# Fitting a nanobody to thioredoxin

How does a binder grip a surface where a tryptophan and several aliphatic side chains lie among charged residues and loop backbone? This site on thioredoxin poses that problem: covering its nonpolar groups displaces water from polar neighbors, which then need new partners.

Target sequence: MSTITVTDDSFADDVLKSSKPVLVDFWATWCGPCRMVAPVLEEIAAEKPEQLTIAKLDIDANQAVARDFQILSIPTMILFKDGKPVTTIVGAKSKAALLKEIENHL

Starting nanobody: QWQLVESGGGLVQAGGSLRLSCTASGFTVKDHQMGWYRQTAGNEREWVAFITDEGYTKYADSVKGRFTISRDNAKNTVYLQMNSLKPEDTAVYYCATSEGGITYPYGRYKYWGQGTPVTVSS

Predicted complex (target, then binder):
């Protein structure tokens, strides 16, 4: 699996308790720009399976986590390390731009 | 310059209906997520509904099944059809939008109309 799906119920175990950094993509089915970033995230997941987990959270189905992290627009990606948010990326970005934002935390 | 003008508000008895209009200038409603909000005195604005550029609609639980958002691209206008109105629907209604991006229901829109007051009497 290149990416994992997380929910309000699984977020603590899959993201906050993860031994690897987790980049969480907050998205919705009606979000056009979210479709543009999805294949980029799959490439990153395939290239860095030992350094990073890529997770996707549907904000329509999972409103509690989205509210807890104050997701005001989508796509928004938050990198979690050791159970804490360490960087936030708003909007669709190129692969190079995404890697630049997260590489110092891997 | 981007402008939004709401109209269609007024006084209506409980159980009645109103259709609000939001006419845009300076941009094309078809290309943007458009939202309706309402505000009572002393409270923050409350999200009511949105329609995306692709035509997807979503509603707050308090209005679901009673309100319908739609648009007429030829008139550059967004509508809010409000049926089965209740006294708690009394508020000033605003339409709103922003450049780029898609706003989660509790997000902040950049451009707002002046509002159209709606009063629902018991």

Computation, not experiment, supplies every structure and decides whether a mutation strengthens, weakens or maintains binding. Each chain is numbered sequentially, not by an antibody scheme.

At the start, the nanobody engages through CDR2, the second of its three binding loops. Its F50 and Y56 rest against target W30, while its E54 and K58 form salt bridges with target R35 and D60, respectively. Each variant is made from, and compared with, the best design so far, called the template.

## Y106→V

What happens when a CDR3 tyrosine shrinks to valine?

Result: Computed binding goes down, and the template stays. Y106 has no stable contact with the target, and the variant cannot be placed reliably, so contacts do not explain the loss.

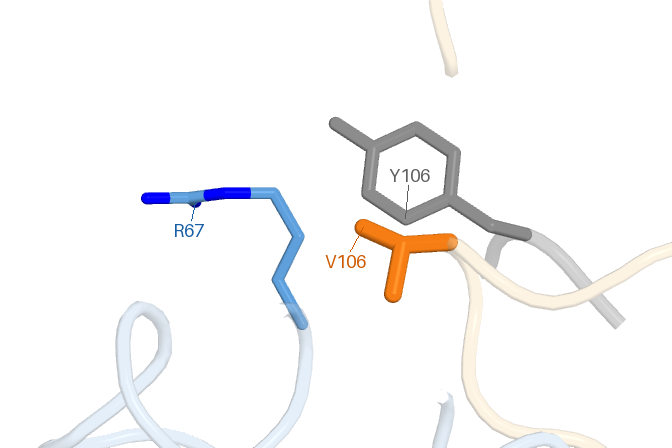
Y106→V near target R67, with the old side chain gray, the new one orange and target residues blue. Throughout, dashed lines are the polar contacts of just the one model drawn; a bond that most other predictions lack is treated as absent in the text.

## E54→D/Y104→W

How does a shorter CDR2 acid fare alongside a larger CDR3 ring?

Result: The pair is inferior by the score and is dropped. In the template, E54 pairs with target R35, and Y104 grazes target L72 and S73. Aspartate may not reach the arginine as well, but the new geometry is uncertain and either mutation could be responsible.

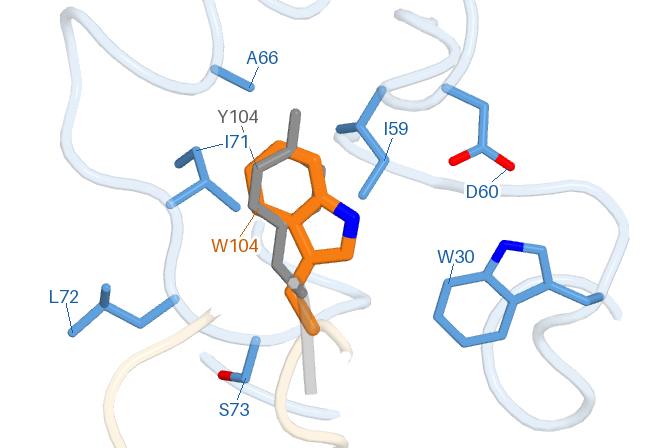
Y104→W among target residues including W30, D60, L72 and S73.

## I102→T

Does it matter if a CDR3 isoleucine becomes the more polar threonine?

Result: Computed binding is about unchanged, and the template keeps I102. That residue only brushes target P33, S73 and I74, so there may be little to lose, although the variant's placement is unresolved.

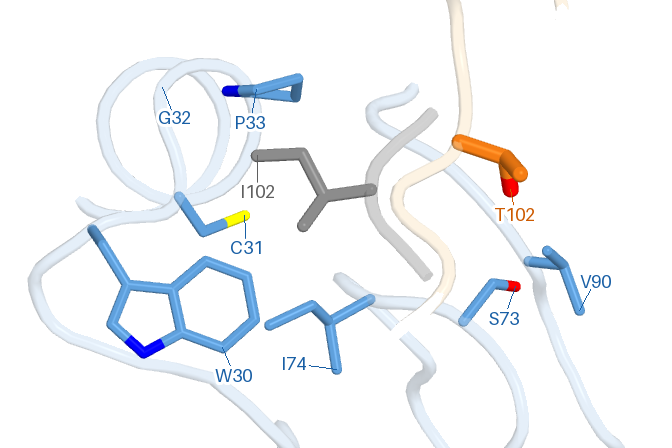
I102→T laid onto the template's pose, near target P33, S73 and I74.

## G101→H/K110→D

What follows when CDR3 gains a histidine ring and has one charge reversed?

Result: Computed binding goes up sharply, and this variant becomes the template. Whereas G101 has no lasting contact, H101 lies against target W30, C31, P33 and I74 and forms a backbone-to-backbone hydrogen bond with that isoleucine. The nanobody shifts: its T52 meets target W30, and its T103 gains contact with target I59 and a hydrogen bond to the backbone of target I71.

Binder position 110 has no stable contact before or after. Histidine covering a nonpolar patch is thus the likelier cause, but no variant separates the two mutations.

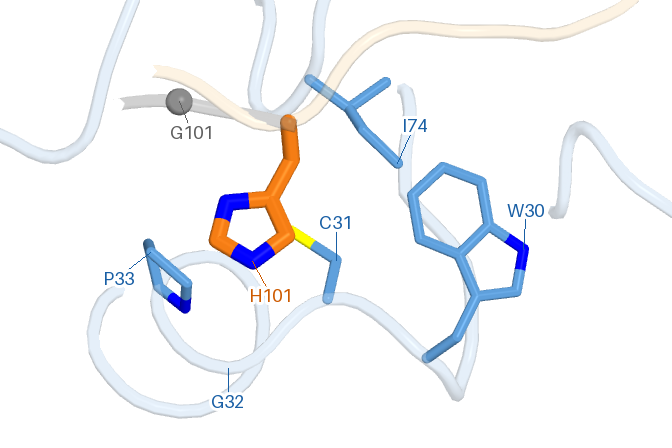
G101→H with target W30, C31, G32, P33 and I74.

## F50→M

Can flexible methionine stand in for a CDR2 phenylalanine?

Result: By the score this variant is inferior, so F50 stays. Both side chains lean on target W30, but binder T103 loses contact with target I59. A flat, rigid ring probably fits the tryptophan better than a flexible chain does.

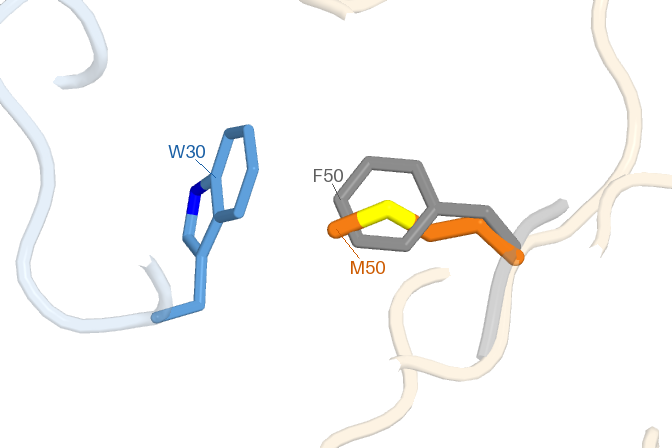
F50→M beside target W30.

## Y56→M/G107→A

What if a CDR2 tyrosine becomes methionine while a CDR3 glycine gains a methyl group?

Result: Computed binding goes far down, and neither mutation is kept. In the template, Y56 sits against target W30 and G107 skims target L72; the variant has no dependable placement. Lost aromatic packing or a more constrained loop could account for the fall.

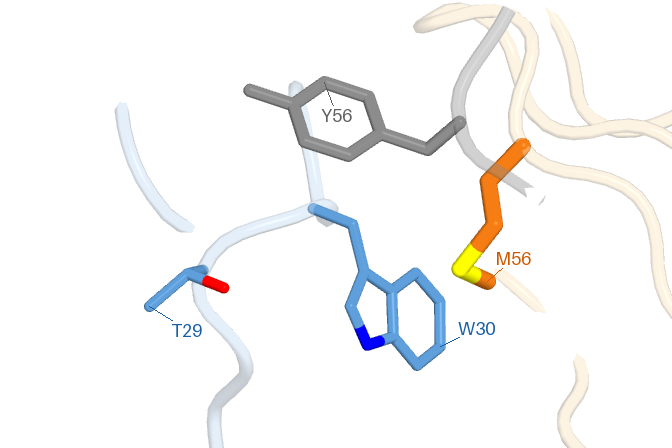
Y56→M beside target T29 and W30.

## T103→W

How does bulky tryptophan compare with a small CDR3 threonine?

Result: Tryptophan is inferior by the score, and T103 remains. Threonine nestles against target I59, I71, L72 and S73 and hydrogen-bonds to the backbone of I71 and L72. W103 keeps only the backbone-to-backbone bond with target L72 and lies against target I59, Q63 and A66. Meanwhile, binder Y104 loses its packing against target W30 and D60. The added bulk apparently sacrifices hydroxyl bonds and unsettles a neighbor.

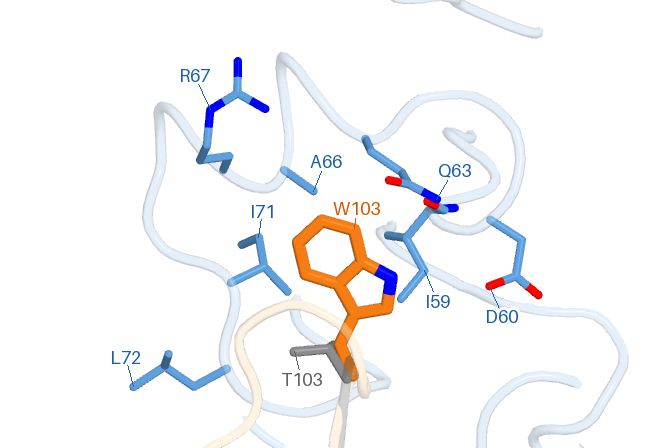
T103→W among target residues including I59, Q63, A66, I71 and L72.

## E54→W

What comes of exchanging a CDR2 charge for a large aromatic surface?

Result: The variant is far inferior by the score and is set aside. No trustworthy arrangement emerges, but neutral tryptophan cannot reproduce the salt bridge from E54 to target R35. This single mutation suggests that the position needs its charge, has little room, or both.

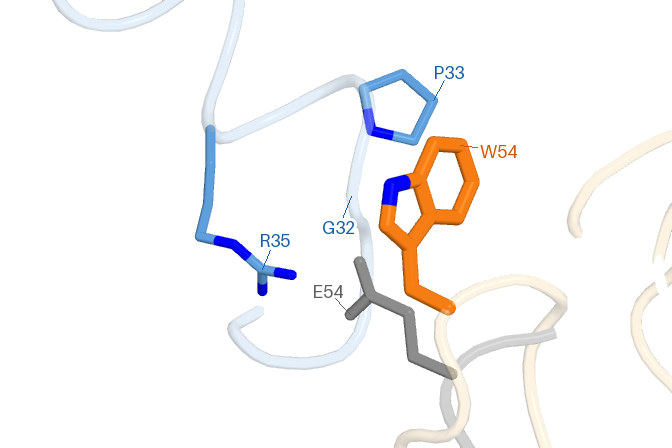
E54→W with target G32, P33 and R35.

## E54→D/G107→R

What happens when the CDR2 acid is shortened and a CDR3 glycine becomes arginine?

Result: Computed binding goes down steeply, leaving the template unchanged. The mutations alter the partner of target R35 and put a long cation where glycine lightly touches target L72. Shorter reach and crowding are both plausible, but without a reliable model neither is established.

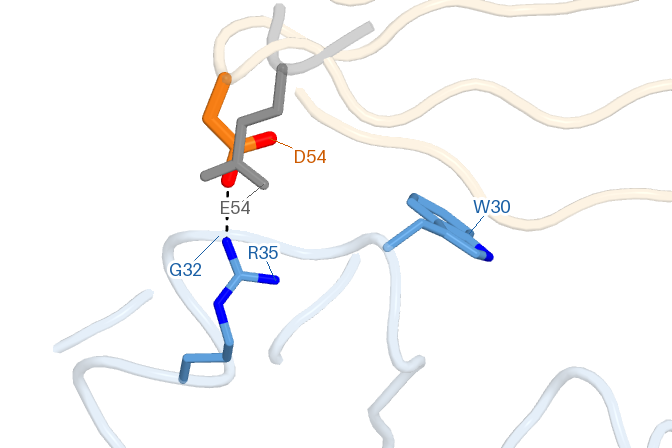
E54→D with target W30, G32 and R35.

## H101→T/I102→Y

Can the aromatic ring sit one position further along CDR3?

Result: This arrangement is inferior by the score and is not adopted. Y102, replacing an isoleucine with only glancing contacts, takes over H101's packing against target W30, C31 and P33 and its backbone bond to target I74. T101 merely brushes target S73 and I74.

Binder Y104 gains contact with target I59, but T103 loses both that contact and its bond to target I71, and binder T52 leaves target W30. Covering the patch from the next position seems to cost contacts elsewhere.

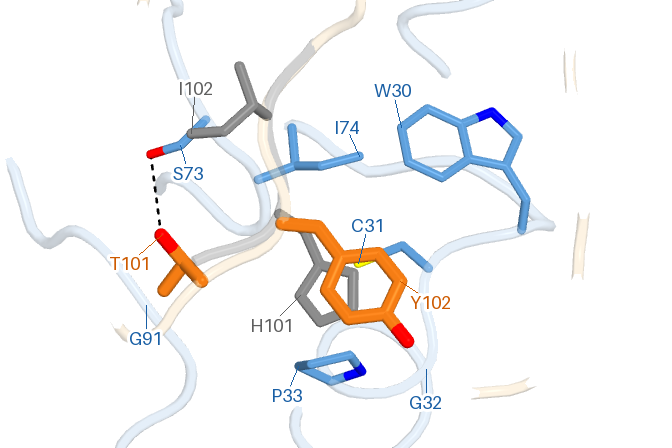
H101→T/I102→Y, with the old binder laid onto the new pose, near target W30, C31, P33 and I74.

## T52→D/I102→D

How does the interface respond to one new aspartate in CDR2 and another in CDR3?

Result: Computed binding goes down by a wide margin, and the template stands. There, T52 contacts target W30, while I102 grazes target W30, L72 and S73. Placing charges beside nonpolar groups may be costly, though the variant's geometry is uncertain and neither mutation is isolated.

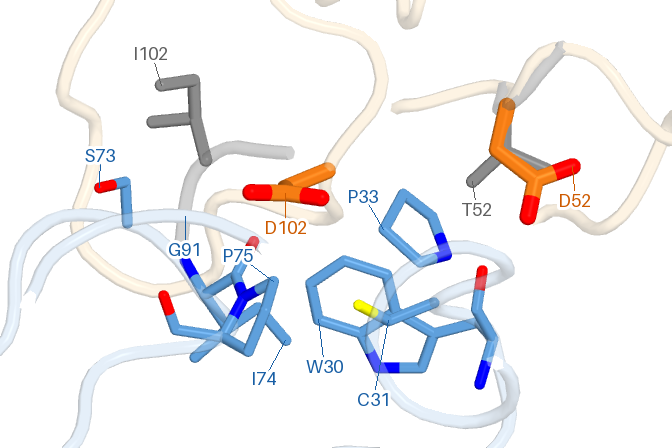
T52→D/I102→D laid onto the template's pose, near target W30, P33, S73 and I74.

## I102→L/Y106→F

What do two conservative CDR3 mutations do, one moving a branch and one removing a hydroxyl?

Result: Together they are inferior by the score, so both are dropped. L102 settles against target S73, which I102 scarcely reaches, and F106 rests on target R67 as Y106 does in this template. These contacts offer no clear reason for the decline.

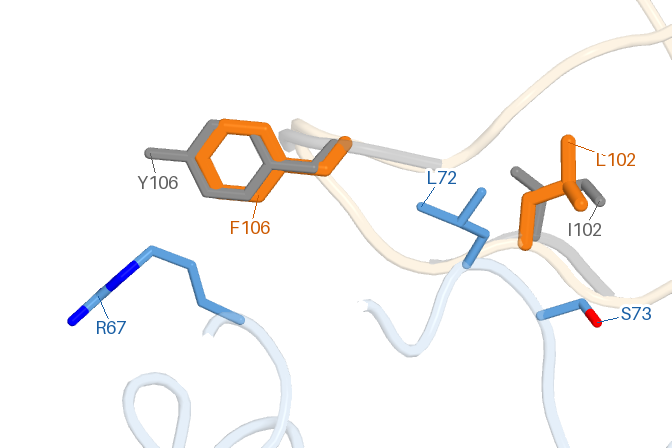
I102→L/Y106→F with target R67, L72 and S73.

## Y56→P

What is the effect of proline in place of the CDR2 tyrosine?

Result: Computed binding goes down sharply, and Y56 is retained. The variant cannot be positioned with confidence. Proline removes the aromatic ring that meets target W30 and also restricts the backbone, so both packing and loop shape may suffer.

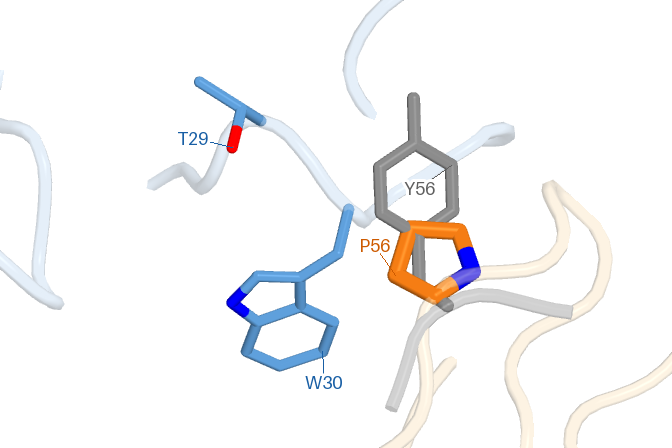
Y56→P beside target T29 and W30.

## F50→G/Y56→L

How does CDR2 perform with glycine and leucine replacing two aromatic residues?

Result: The variant is far inferior by the score and is discarded. Both original rings contact target W30, and without them no convincing complex is modelled. This agrees with the other variants at these positions, though each mutation's share is unknown.

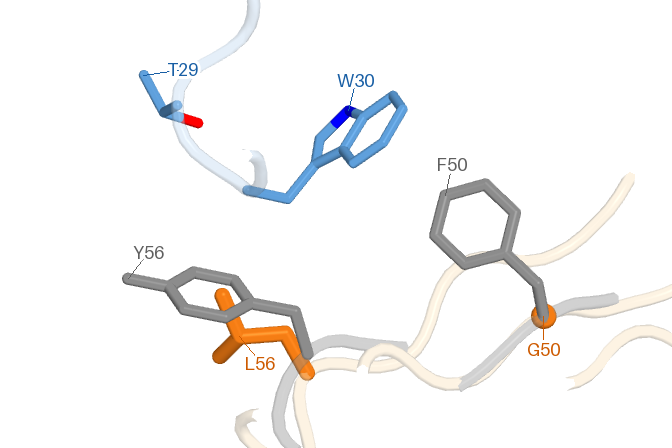
F50→G/Y56→L laid onto the template's pose, beside target T29 and W30.

## Q33→M

What if a CDR1 glutamine becomes a nonpolar residue of similar length?

Result: Computed binding goes far down, so binder Q33 stays. Methionine presses against target W30, which glutamine only skims, but the nanobody shifts. Its I102 gains contact with target I74, and its Y104 with target I59 and I71, while its H101 comes away from target W30, C31 and P33. The new contacts apparently cannot repay the loss of histidine packing.

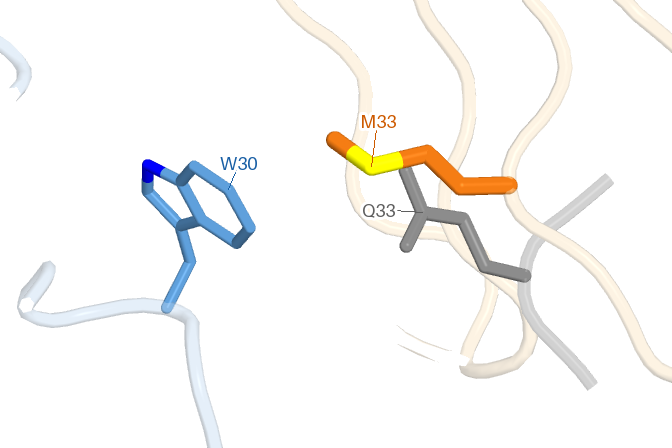
Q33→M beside target W30.

## Y104→F/G107→I

What follows when CDR3 loses a hydroxyl and gains a branched side chain?

Result: By the score the pair is far inferior, and the template holds. Y104 lies against target W30 and D60 and hydrogen-bonds to the aspartate, which a phenylalanine side chain cannot do. I107 may also crowd target L72, which glycine just reaches. The variant's placement is unsettled, leaving both explanations open.

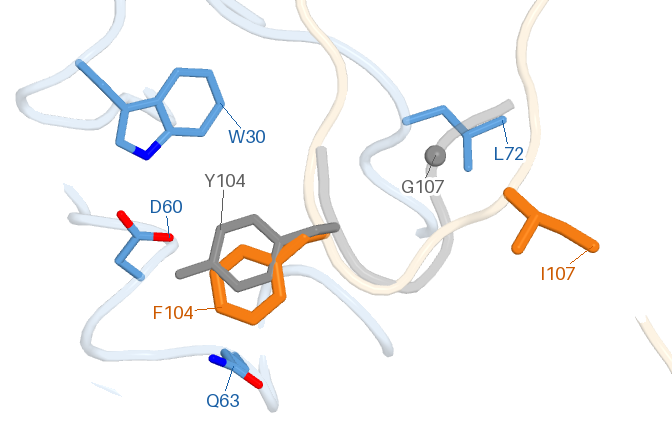
Y104→F/G107→I with target W30, D60, Q63 and L72.

## K58→R

Does it matter which positive side chain occupies this CDR2 position?

Result: Computed binding goes up, and the variant becomes the template. K58, though paired with target D60 in the starting design, hardly reaches it in the preceding template. R58 forms the salt bridge, while binder T103 loses contact with target I59. Arginine's longer reach and broad charged group probably suit the shifted nanobody enough to outweigh that loss.

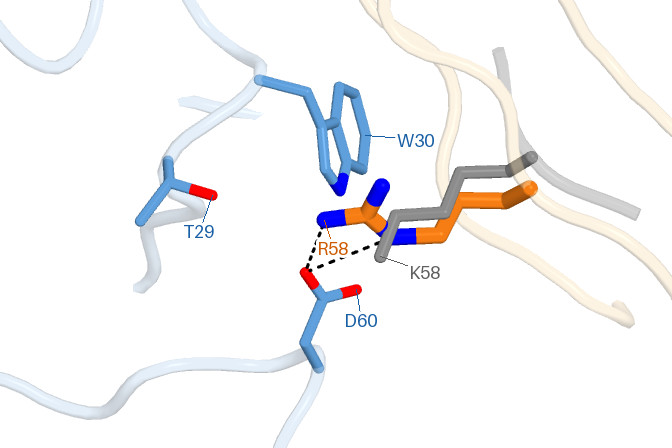
K58→R with target T29, W30 and D60.

## What this target wants from a binder

The best design carries K58→R/G101→H/K110→D. It is far superior to the start by the score, and its interface is predicted with moderate confidence.

Final nanobody: QWQLVESGGGLVQAGGSLRLSCTASGFTVKDHQMGWYRQTAGNEREWVAFITDEGYTRYADSVKGRFTISRDNAKNTVYLQMNSLKPEDTAVYYCATSEGHITYPYGRYDYWGQGTPVTVSS

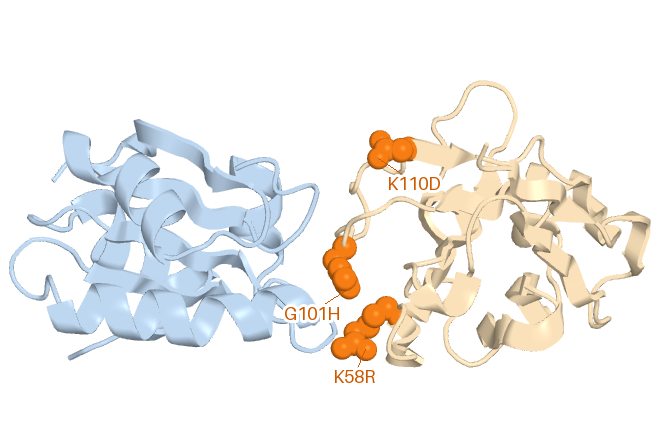
The final complex, with the target pale blue, the binder pale orange and side chains that differ from the start as orange spheres.

The predictions favor surrounding target W30 with aromatic rings at binder positions 50, 56, 101 and 104, joined by the small, neutral T52. Complementary charges flank this cluster: binder E54 for target R35, and binder R58 for target D60, which also accepts a hydrogen bond from binder Y104.

In CDR3, they favor H101 covering target C31 and P33 while bonding to the backbone of target I74, and a compact, hydroxyl-bearing T103 bonding to the backbone of target I71 and L72. Binder Y106 and R108 extend the contact to target R67 and L72, respectively.

The predictions disfavor removing the CDR2 rings, placing tryptophan at binder position 54 or 103, and adding contacts that displace H101. Keeping binder G107 and avoiding acids at positions 52 and 102 also look prudent, although that evidence comes only from paired mutations.